# Mutating a nanobody against a bacterial DUF3870 domain-containing protein

Target, a bacterial DUF3870 domain-containing protein: MEYGKDTIFITGVAKPAKDDPIASIYDVFFISLIVDKNTDRIVNISCNTASNMTGDFIRSLLIDRNMAEDLGAMEGEIRSRFFGLVQKALIVSLKDAYNRYMMVKKNK

Starting nanobody, numbered sequentially along the chain: QVQLVESGGGVVQPGRSLRLSCAASGSTDDIIFSGWYRQAPGKQRELVASIVIATGSTNYADSVKGRFTISRDNSKNTMYLQMNSLKPEDTAVYYCYASVLGDEVTTYDDDNDYWGQGTQVTVSS

Modelled complex:
């Protein structure tokens, strides 16, 4: 797949609140988004999930959503349809990605 | 820290209207979107309506489209849900909800979401 020149790559991260200085066993959740800057549409999504099935389902909830306008709706879909162990991490990482995306948009 | 206080719930007959209010106080400048969830007895909490602060964009659950309207009074940090043509299926506890994102490290043990205590809406014949 080739991505057009108007697309950008944005990540979001969610970490455990109790940081350990030895840091050898932390479950950090990453969401990676490819977003078209002109339309704000989510073109593609990847997460560090345990299975392809989990990743495919998460993608099905978020693909083609408007990154600037649909945050509440996306969270609602996750809360109602994704009952995986990383539900909260997914929501937090998505909000983190939203913040980065909106900062990029503001600087342009 | 955000505090949310709902009001406006009650018991009404089908076909009538109610308006819910949600007053926000505290660090309200950090709110990125807010909205209304509802939870009927024995059911999961579900999103009813939301509004993105930066864009003013609104989203609605399919079950309430055309009947409910979310709005916000920026000068009062107050959000409203106008509920028209109420049906028995709308009976639930309605929760005001605000999502914040600060500058600190994003952690999933610390939920940056704030909820009101809920207001009961009962629609019965």
């Amino acid at each position: 797949m080739e991505y057009g020149k108007d697309t950008i790559f944005i990540t979001g991260v969610a970490k455990p609140a109790k940081d350990d200085p030895i840091a050898s066993i932390y479950d950090v959740f990453f969401i990676s988004l490819i977003v078209d800057k002109n339309t704000d549409r989510i073109v593609n999504i990847s997460c560090n999930t345990a299975s392809n099935m989990t990743g495919d389902f998460i993608r099905s909830l978020l693909i083609d959503r408007n990154m600037a306008e649909d945050l509440g709706a996306m969270e609602g879909e996750i809360r109602s349809r994704f009952f995986g162990l990383v539900q909260k991490a997914l929501i937090v990482s998505l909000k983190d990605a939203y913040n980065r995306y909106m900062m990029v948009k503001k600087n342009k | 820290q955000v505090q949310l206080v709902e009001s406006g719930g009650g018991v009404v007959q089908p076909g009538r209207s109610l308006r819910l209010s949600c007053a926000a106080s505290g660090s309200t400048d950090d709110i990125i979107f807010s909205g209304w969830y509802r939870q009927a007895p024995g059911k999961q909490r579900e999103l009813v309506a939301s509004i993105v602060i930066a864009t003013g964009s609104t989203n609605y659950a399919d079950s309430v489209k055309g009947r409910f309207t979310i709005s916000r009074d920026n000068s009062k940090n107050t959000m409203y849900l106008q509920m028209n043509s109420l049906k028995p299926e709308d009976t639930a506890v309605y929760y005001c909800y605000a999502s914040v994102l600060g500058d600190e490290v994003t952690t999933y043990d610390d939920d940056n979401d704030y909820w009101g205590q809920g207001t009961q809406v009962t629609v019965s014949s």

All structures and outcomes here were computed from predicted interfaces, not measured.

## S99->R

S99->R in CDR3 made the nanobody less likely to bind, by the model. Neither the starting design nor this candidate settled into a reliable pose, so no contact could explain the difference.

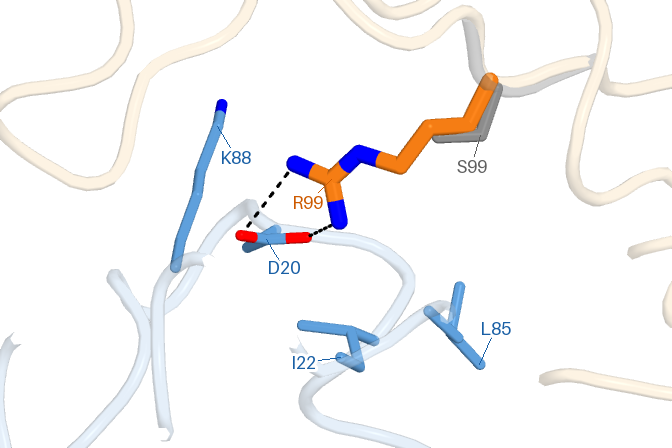
S99->R near target D20, I22, L85 and K88, with the old binder overlaid on the new pose (old side chain gray, new orange, target residues blue). Dashes in these pictures mark polar contacts in a single prediction; a bond that most other predictions lack is treated as absent in the text.

## V52->F

With V52->F in CDR2, predicted affinity fell. The mutation added aromatic bulk, but the placement stayed too uncertain to say what the ring met.

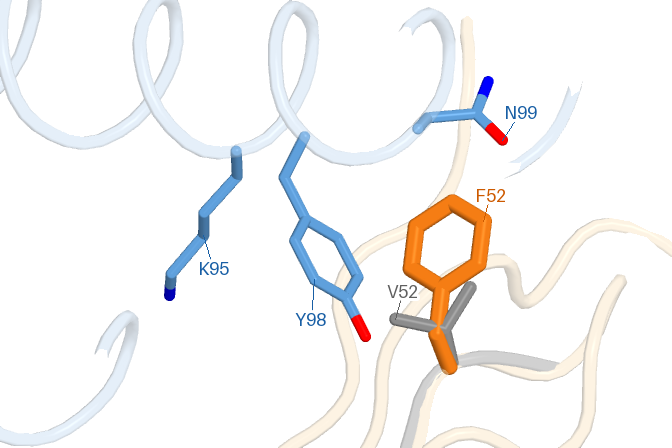
V52->F near target K95, Y98 and N99, with the old binder overlaid on the new pose.

## V52->Y + A54->V

V52->Y + A54->V was expected to reduce affinity. Both CDR2 side chains grew, yet no dependable pose emerged to show why the candidate lost.

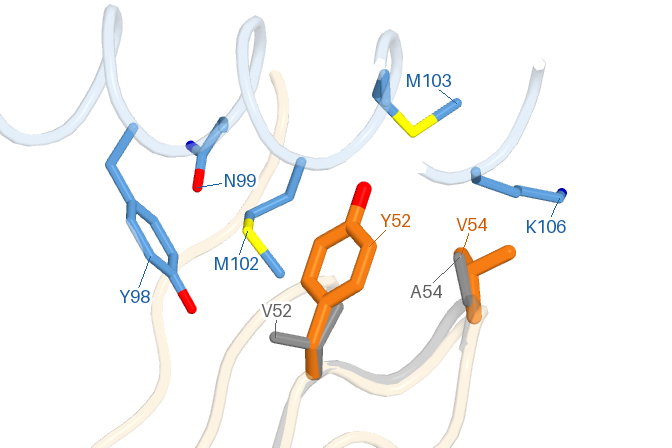
V52->Y + A54->V near target Y98, N99, M102, M103 and K106, with the old binder overlaid on the new pose.

## V52->N + S57->A + D109->R

The modelled interaction got weaker with V52->N + S57->A + D109->R. An added amide and a removed hydroxyl in CDR2 accompanied a charge reversal in CDR3. The docking remained unresolved, and the effects could not be separated.

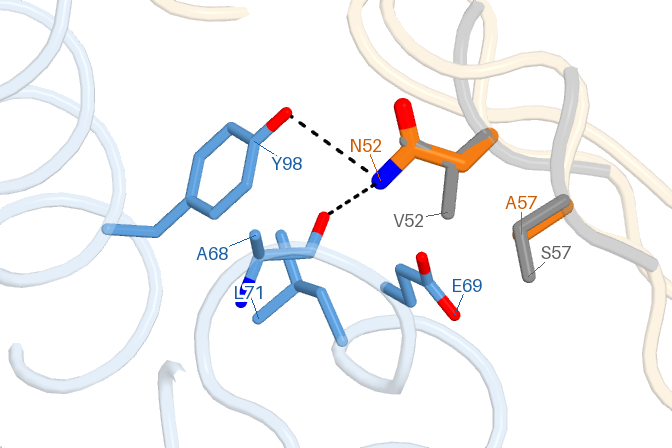
V52->N and S57->A near target A68, E69, L71 and Y98.

## S57->Q + D109->N + D111->E

Under S57->Q + D109->N + D111->E, the modelled interface deteriorated. CDR2 gained a longer polar side chain, while one CDR3 acid was neutralized and another lengthened. No trustworthy contacts were available to explain the result.

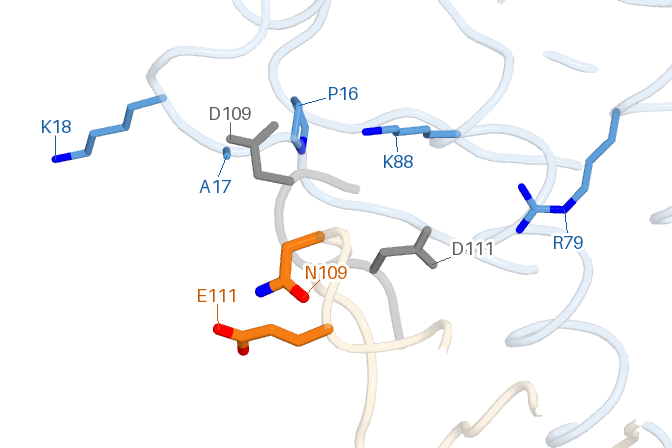
D109->N and D111->E near target P16, A17, K18, R79 and K88.

## V105->L

V105->L left predicted affinity about the same. A slightly larger hydrophobic residue in CDR3 did not settle the pose, and the starting design remained the incumbent.

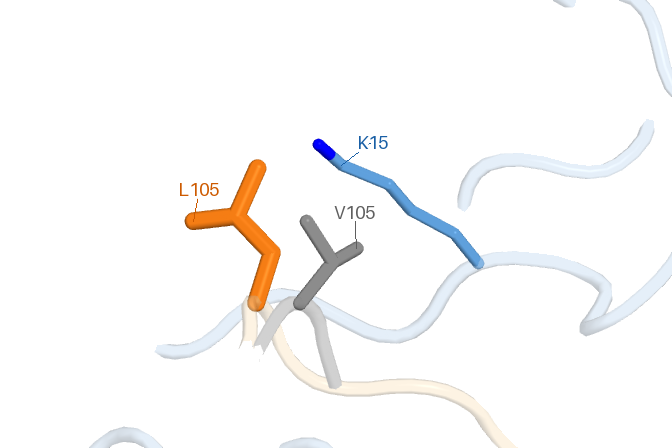
V105->L near target K15.

## A54->R

With A54->R in CDR2, the modelled interface improved, and a credible pose appeared. The arginine lay against target M102, although its positive charge came close to target K106. Its long aliphatic stem could plausibly reach the methionine where alanine could not, outweighing any repulsion. This candidate became the incumbent.

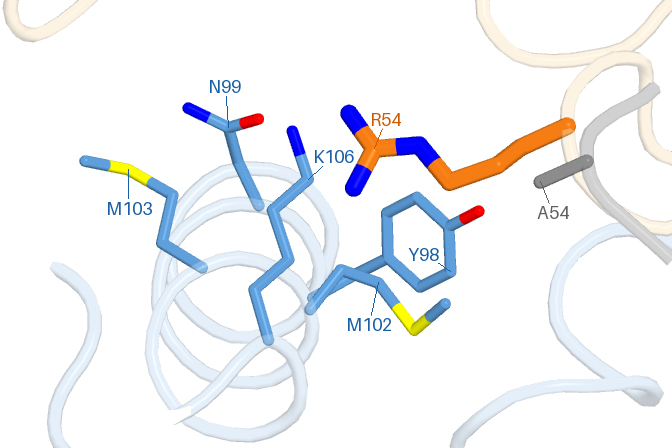
A54->R near target Y98, N99, M102, M103 and K106.

## S50->H + V52->S

Predicted affinity fell with S50->H + V52->S. In the incumbent's CDR2, S50 had grazed target G72 and A73, and V52 had lightly met target A68, E69, L71, G72 and Y98. The candidate lost its defined pose. Histidine may have crowded the helix, or serine may have supplied too little nonpolar surface.

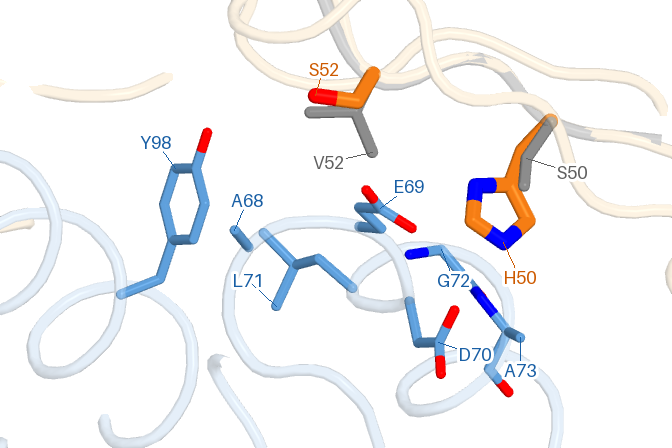
S50->H + V52->S near target A68, E69, D70, L71, G72, A73 and Y98, with the candidate overlaid on the earlier pose.

## S57->A + V105->G + T107->Y

S57->A + V105->G + T107->Y made the modelled interaction much stronger. In CDR3, T107 had only brushed target K15, P16 and A17, whereas the tyrosine rested against K15, A17 and K18. Its broad ring probably suited the lysine stems and alanine of this target loop.

The other mutations gave up contacts. Binder G105 lost the valine's contact with target K15, and A57 in CDR2 stayed against target E69 without the serine's hydrogen bond to that backbone. No mutation could be credited alone, and all three passed into the new incumbent.

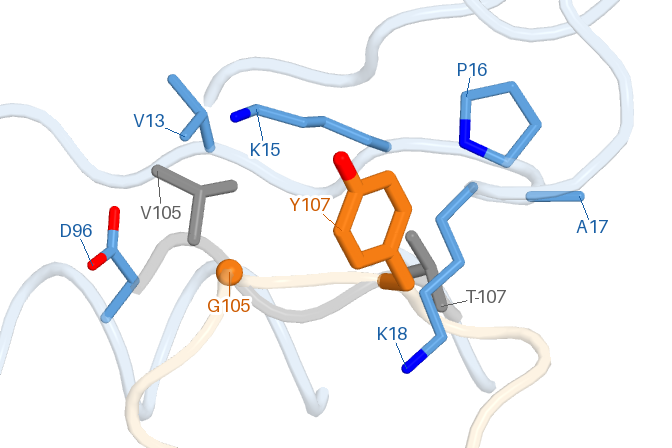
T107->Y and V105->G near target V13, K15, P16, A17, K18 and D96.

## R54->N + Y97->T + N112->W

With R54->N + Y97->T + N112->W, predicted affinity fell sharply. Binder N54 lost target M102 and only skimmed Y98. In CDR3, Y97 had leaned on target E75 and hydrogen-bonded to E75 and R79, but threonine made no lasting contact. Binder W112 found target I91 and V92 in place of a backbone hydrogen bond to K95.

Binder S99 and T106 gained packing, but S99 lost its bond to target E75, and binder I32 left target K95 and Y98. The new nonpolar contacts apparently could not repay these losses.

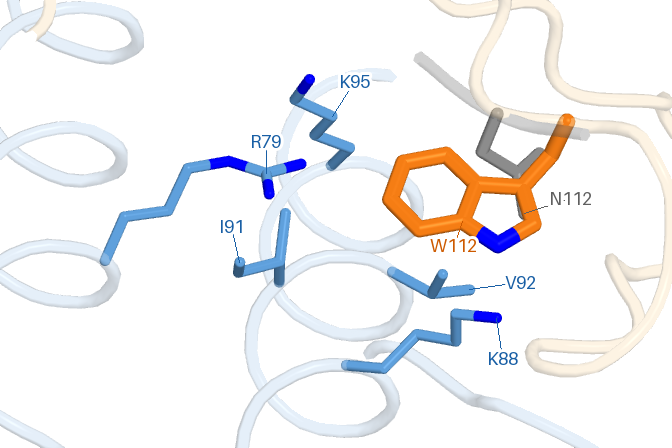
N112->W near target R79, K88, I91, V92 and K95.

## V52->T + A57->S + Y107->D

The modelled interface deteriorated badly with V52->T + A57->S + Y107->D. Binder T52 gained a hydrogen bond to the backbone of target E69, and S57 stayed against that residue. Binder D107 kept target K15 but lost A17 and K18, suggesting that a short acid could not replace the ring, even beside lysines. Elsewhere in CDR3, L101, T106 and N112 lost contacts with target D96, V13 and K95, respectively.

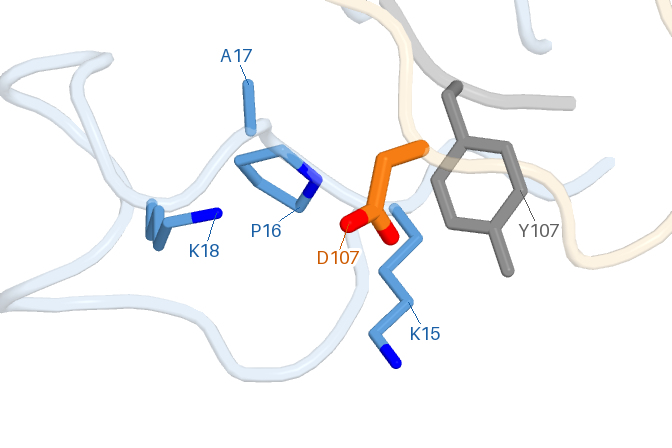
Y107->D near target K15, P16, A17 and K18.

## T55->W + N59->H + Y97->N

T55->W + N59->H + Y97->N left the nanobody far less likely to bind, by the model. In CDR2, T55 had just reached target A68, Y98 and M102, while N59 had hydrogen-bonded to target D70 and lain against A73. Binder Y97 had bridged target E75 and R79. No reliable pose survived, perhaps because of added CDR2 bulk, the shorter residue at 97, or both.

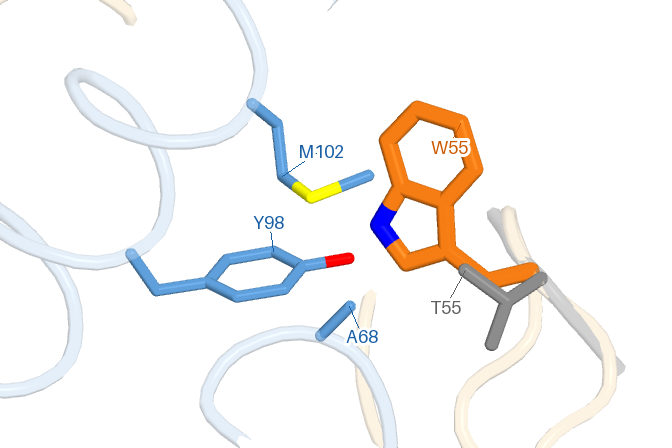
T55->W near target A68, Y98 and M102, with the candidate overlaid on the earlier pose.

## F33->I + L101->F + D113->N

F33->I + L101->F + D113->N was expected to reduce affinity greatly. F33 in CDR1 had covered target L71, G72 and E75, but isoleucine reached only L71. In CDR3, F101 added target V92 to the leucine's K95 and D96 contacts, and N113 traded a salt bridge with target R79 for hydrogen bonds to E75 and K95.

Binder D111 picked up target R79, but Y97 lost its bonds to E75 and R79, and S99 its bond to E75. Disruption around target E75 was a plausible cause.

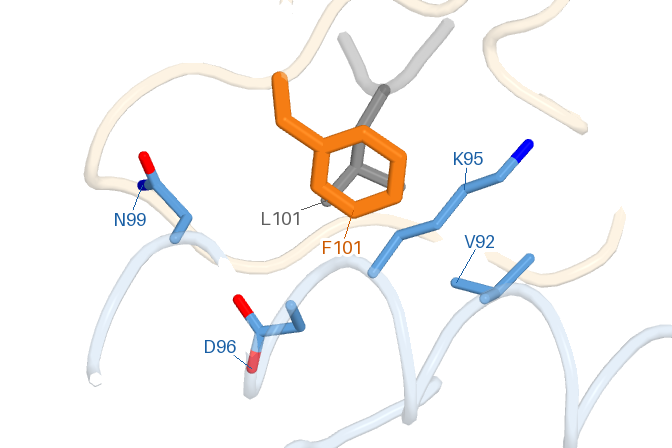
L101->F near target V92, K95, D96 and N99.

## F33->V + S50->E + D109->R

The modelled interaction got much weaker with F33->V + S50->E + D109->R, and the pose became uncertain. The binder lost the ring over target L71, G72 and E75, and gained an acid where S50 had skirted target G72 and A73. Binder D109 had lain along target P16 and A17, with a backbone hydrogen bond to P16. Reversing its charge might have eased repulsion from target D19, but no benefit showed in this combination.

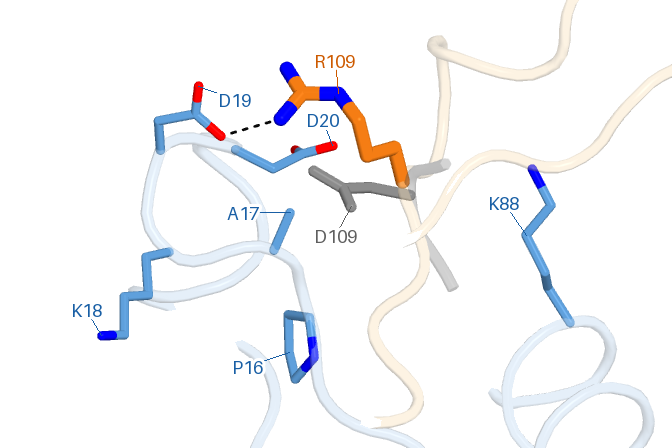
D109->R near target P16, A17, K18, D19, D20 and K88.

## D103->E + D109->Y

Predicted affinity dropped steeply with D103->E + D109->Y in CDR3. Binder D103 had made no persistent contact, whereas D109 had adjoined target P16 and A17. That made the bulky tyrosine the likelier cause, though the candidate's pose was too doubtful to confirm it.

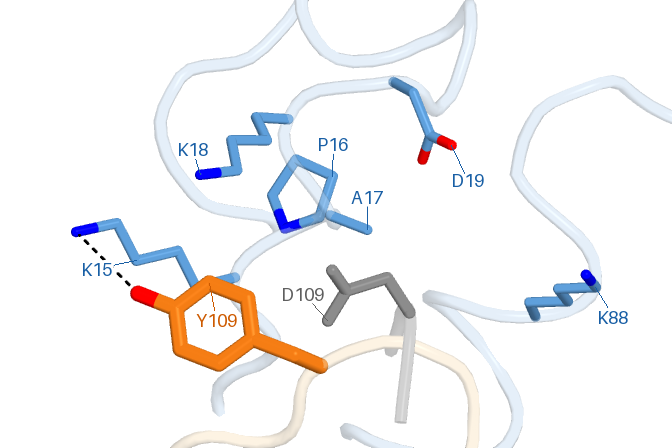
D109->Y near target K15, P16, A17, K18, D19 and K88.

## N59->S + Y108->N + D110->Y

With N59->S + Y108->N + D110->Y, the modelled interface deteriorated severely. Binder S59 lacked the hydrogen bond to target D70. Y108 in CDR3 had nestled among target A14, K15, P16, K88, A89 and V92, with backbone bonds to K15 and K88, but asparagine merely grazed A17. Binder Y110 lost the aspartate's backbone bond to target K88.

Binder Y107 gained target A14 and P16, but T106 lost V13, K15 and D96. The losses seemed too widespread for that to compensate.

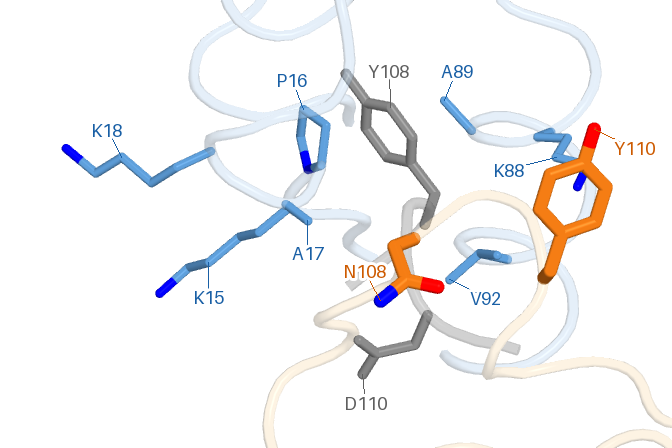
Y108->N and D110->Y near target K15, P16, A17, K18, K88, A89 and V92.

## I32->L + Y108->R

I32->L + Y108->R was expected to enhance affinity. L32 in CDR1 kept target K95 and Y98 and added L71. Binder R108 left the tyrosine's site, lay against target A17 and formed a salt bridge with D19.

Binder Y107 now occupied much of the vacated site, including target A14, P16, A89 and V92, and G105 took over T106's backbone bond to target K15. CDR3 appeared to have slid by a residue, keeping a ring in that site while adding a charge pair. The mutations were not tested separately, and both entered the incumbent.

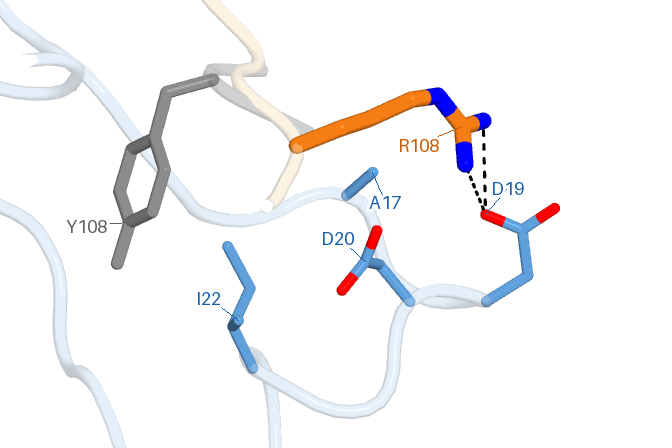
Y108->R near target A17, D19, D20 and I22, with the old binder overlaid on the new pose.

## V52->T + D109->Y

V52->T + D109->Y made binding much less likely, by the model. Binder T52 lost a faint contact with target L71. Binder D109 had made backbone hydrogen bonds to target D20 and K88 and rested on I22, whereas tyrosine only brushed K15, P16 and A17. Binder G105 and T106 lost their contacts with target K15, and Y107 its packing against P16, suggesting that CDR3 had been displaced.

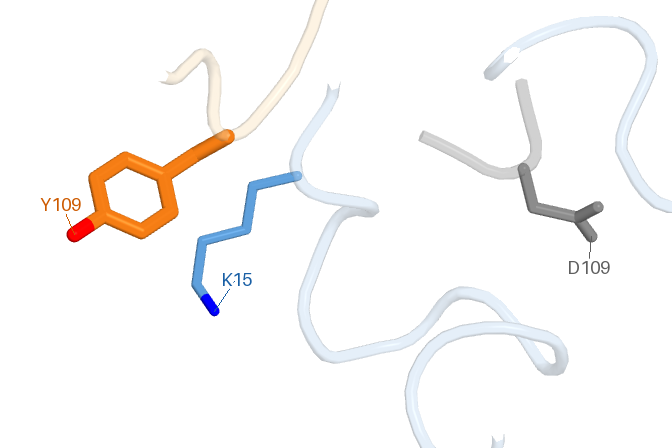
D109->Y near target K15, with the old binder overlaid on the new pose.

## What the target wants from a binder

The best design carried I32->L + A54->R + S57->A + V105->G + T107->Y + Y108->R. It had a confidently modelled interface and was predicted to bind far better than the start.

Final sequence: QVQLVESGGGVVQPGRSLRLSCAASGSTDDILFSGWYRQAPGKQRELVASIVIRTGATNYADSVKGRFTISRDNSKNTMYLQMNSLKPEDTAVYYCYASVLGDEGTYRDDDNDYWGQGTQVTVSS

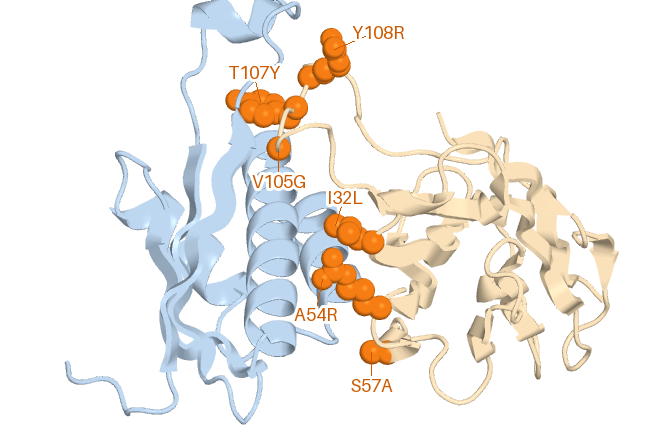
The whole final complex, with the target pale blue, the binder pale orange and side chains that differ from the start as orange spheres.

On the target's helices, the predictions favored nonpolar surface: binder L32 against L71, K95 and Y98, an aromatic F33 over L71, G72 and E75, and the long R54 against M102. Only A54->R improved the modelled interface as a lone mutation. They also favored polar partners with the reach to bond: binder N59 for target D70, Y97 for E75 and R79, and S99 for E75 and K95. Binder acids D111 and D113 paired with target R79, and D113 also with K95.

Along target residues 14 to 22, the predictions favored a CDR3 held by backbone hydrogen bonds from G105, Y107 and D109. An aromatic ring at 107 filled the site between this stretch and target A89 and V92, flanked by salt bridges from binder E104 to target K15 and from R108 to D19.

The predictions argued against shrinking binder F33, Y97 or Y107, enlarging S50, and replacing V52, N59 or D109. Most of these warnings came from combined mutations, so blame for any one position remained uncertain. New contacts generally failed to raise predicted affinity when the network around target E75 or the hold on the K15 loop was lost with them.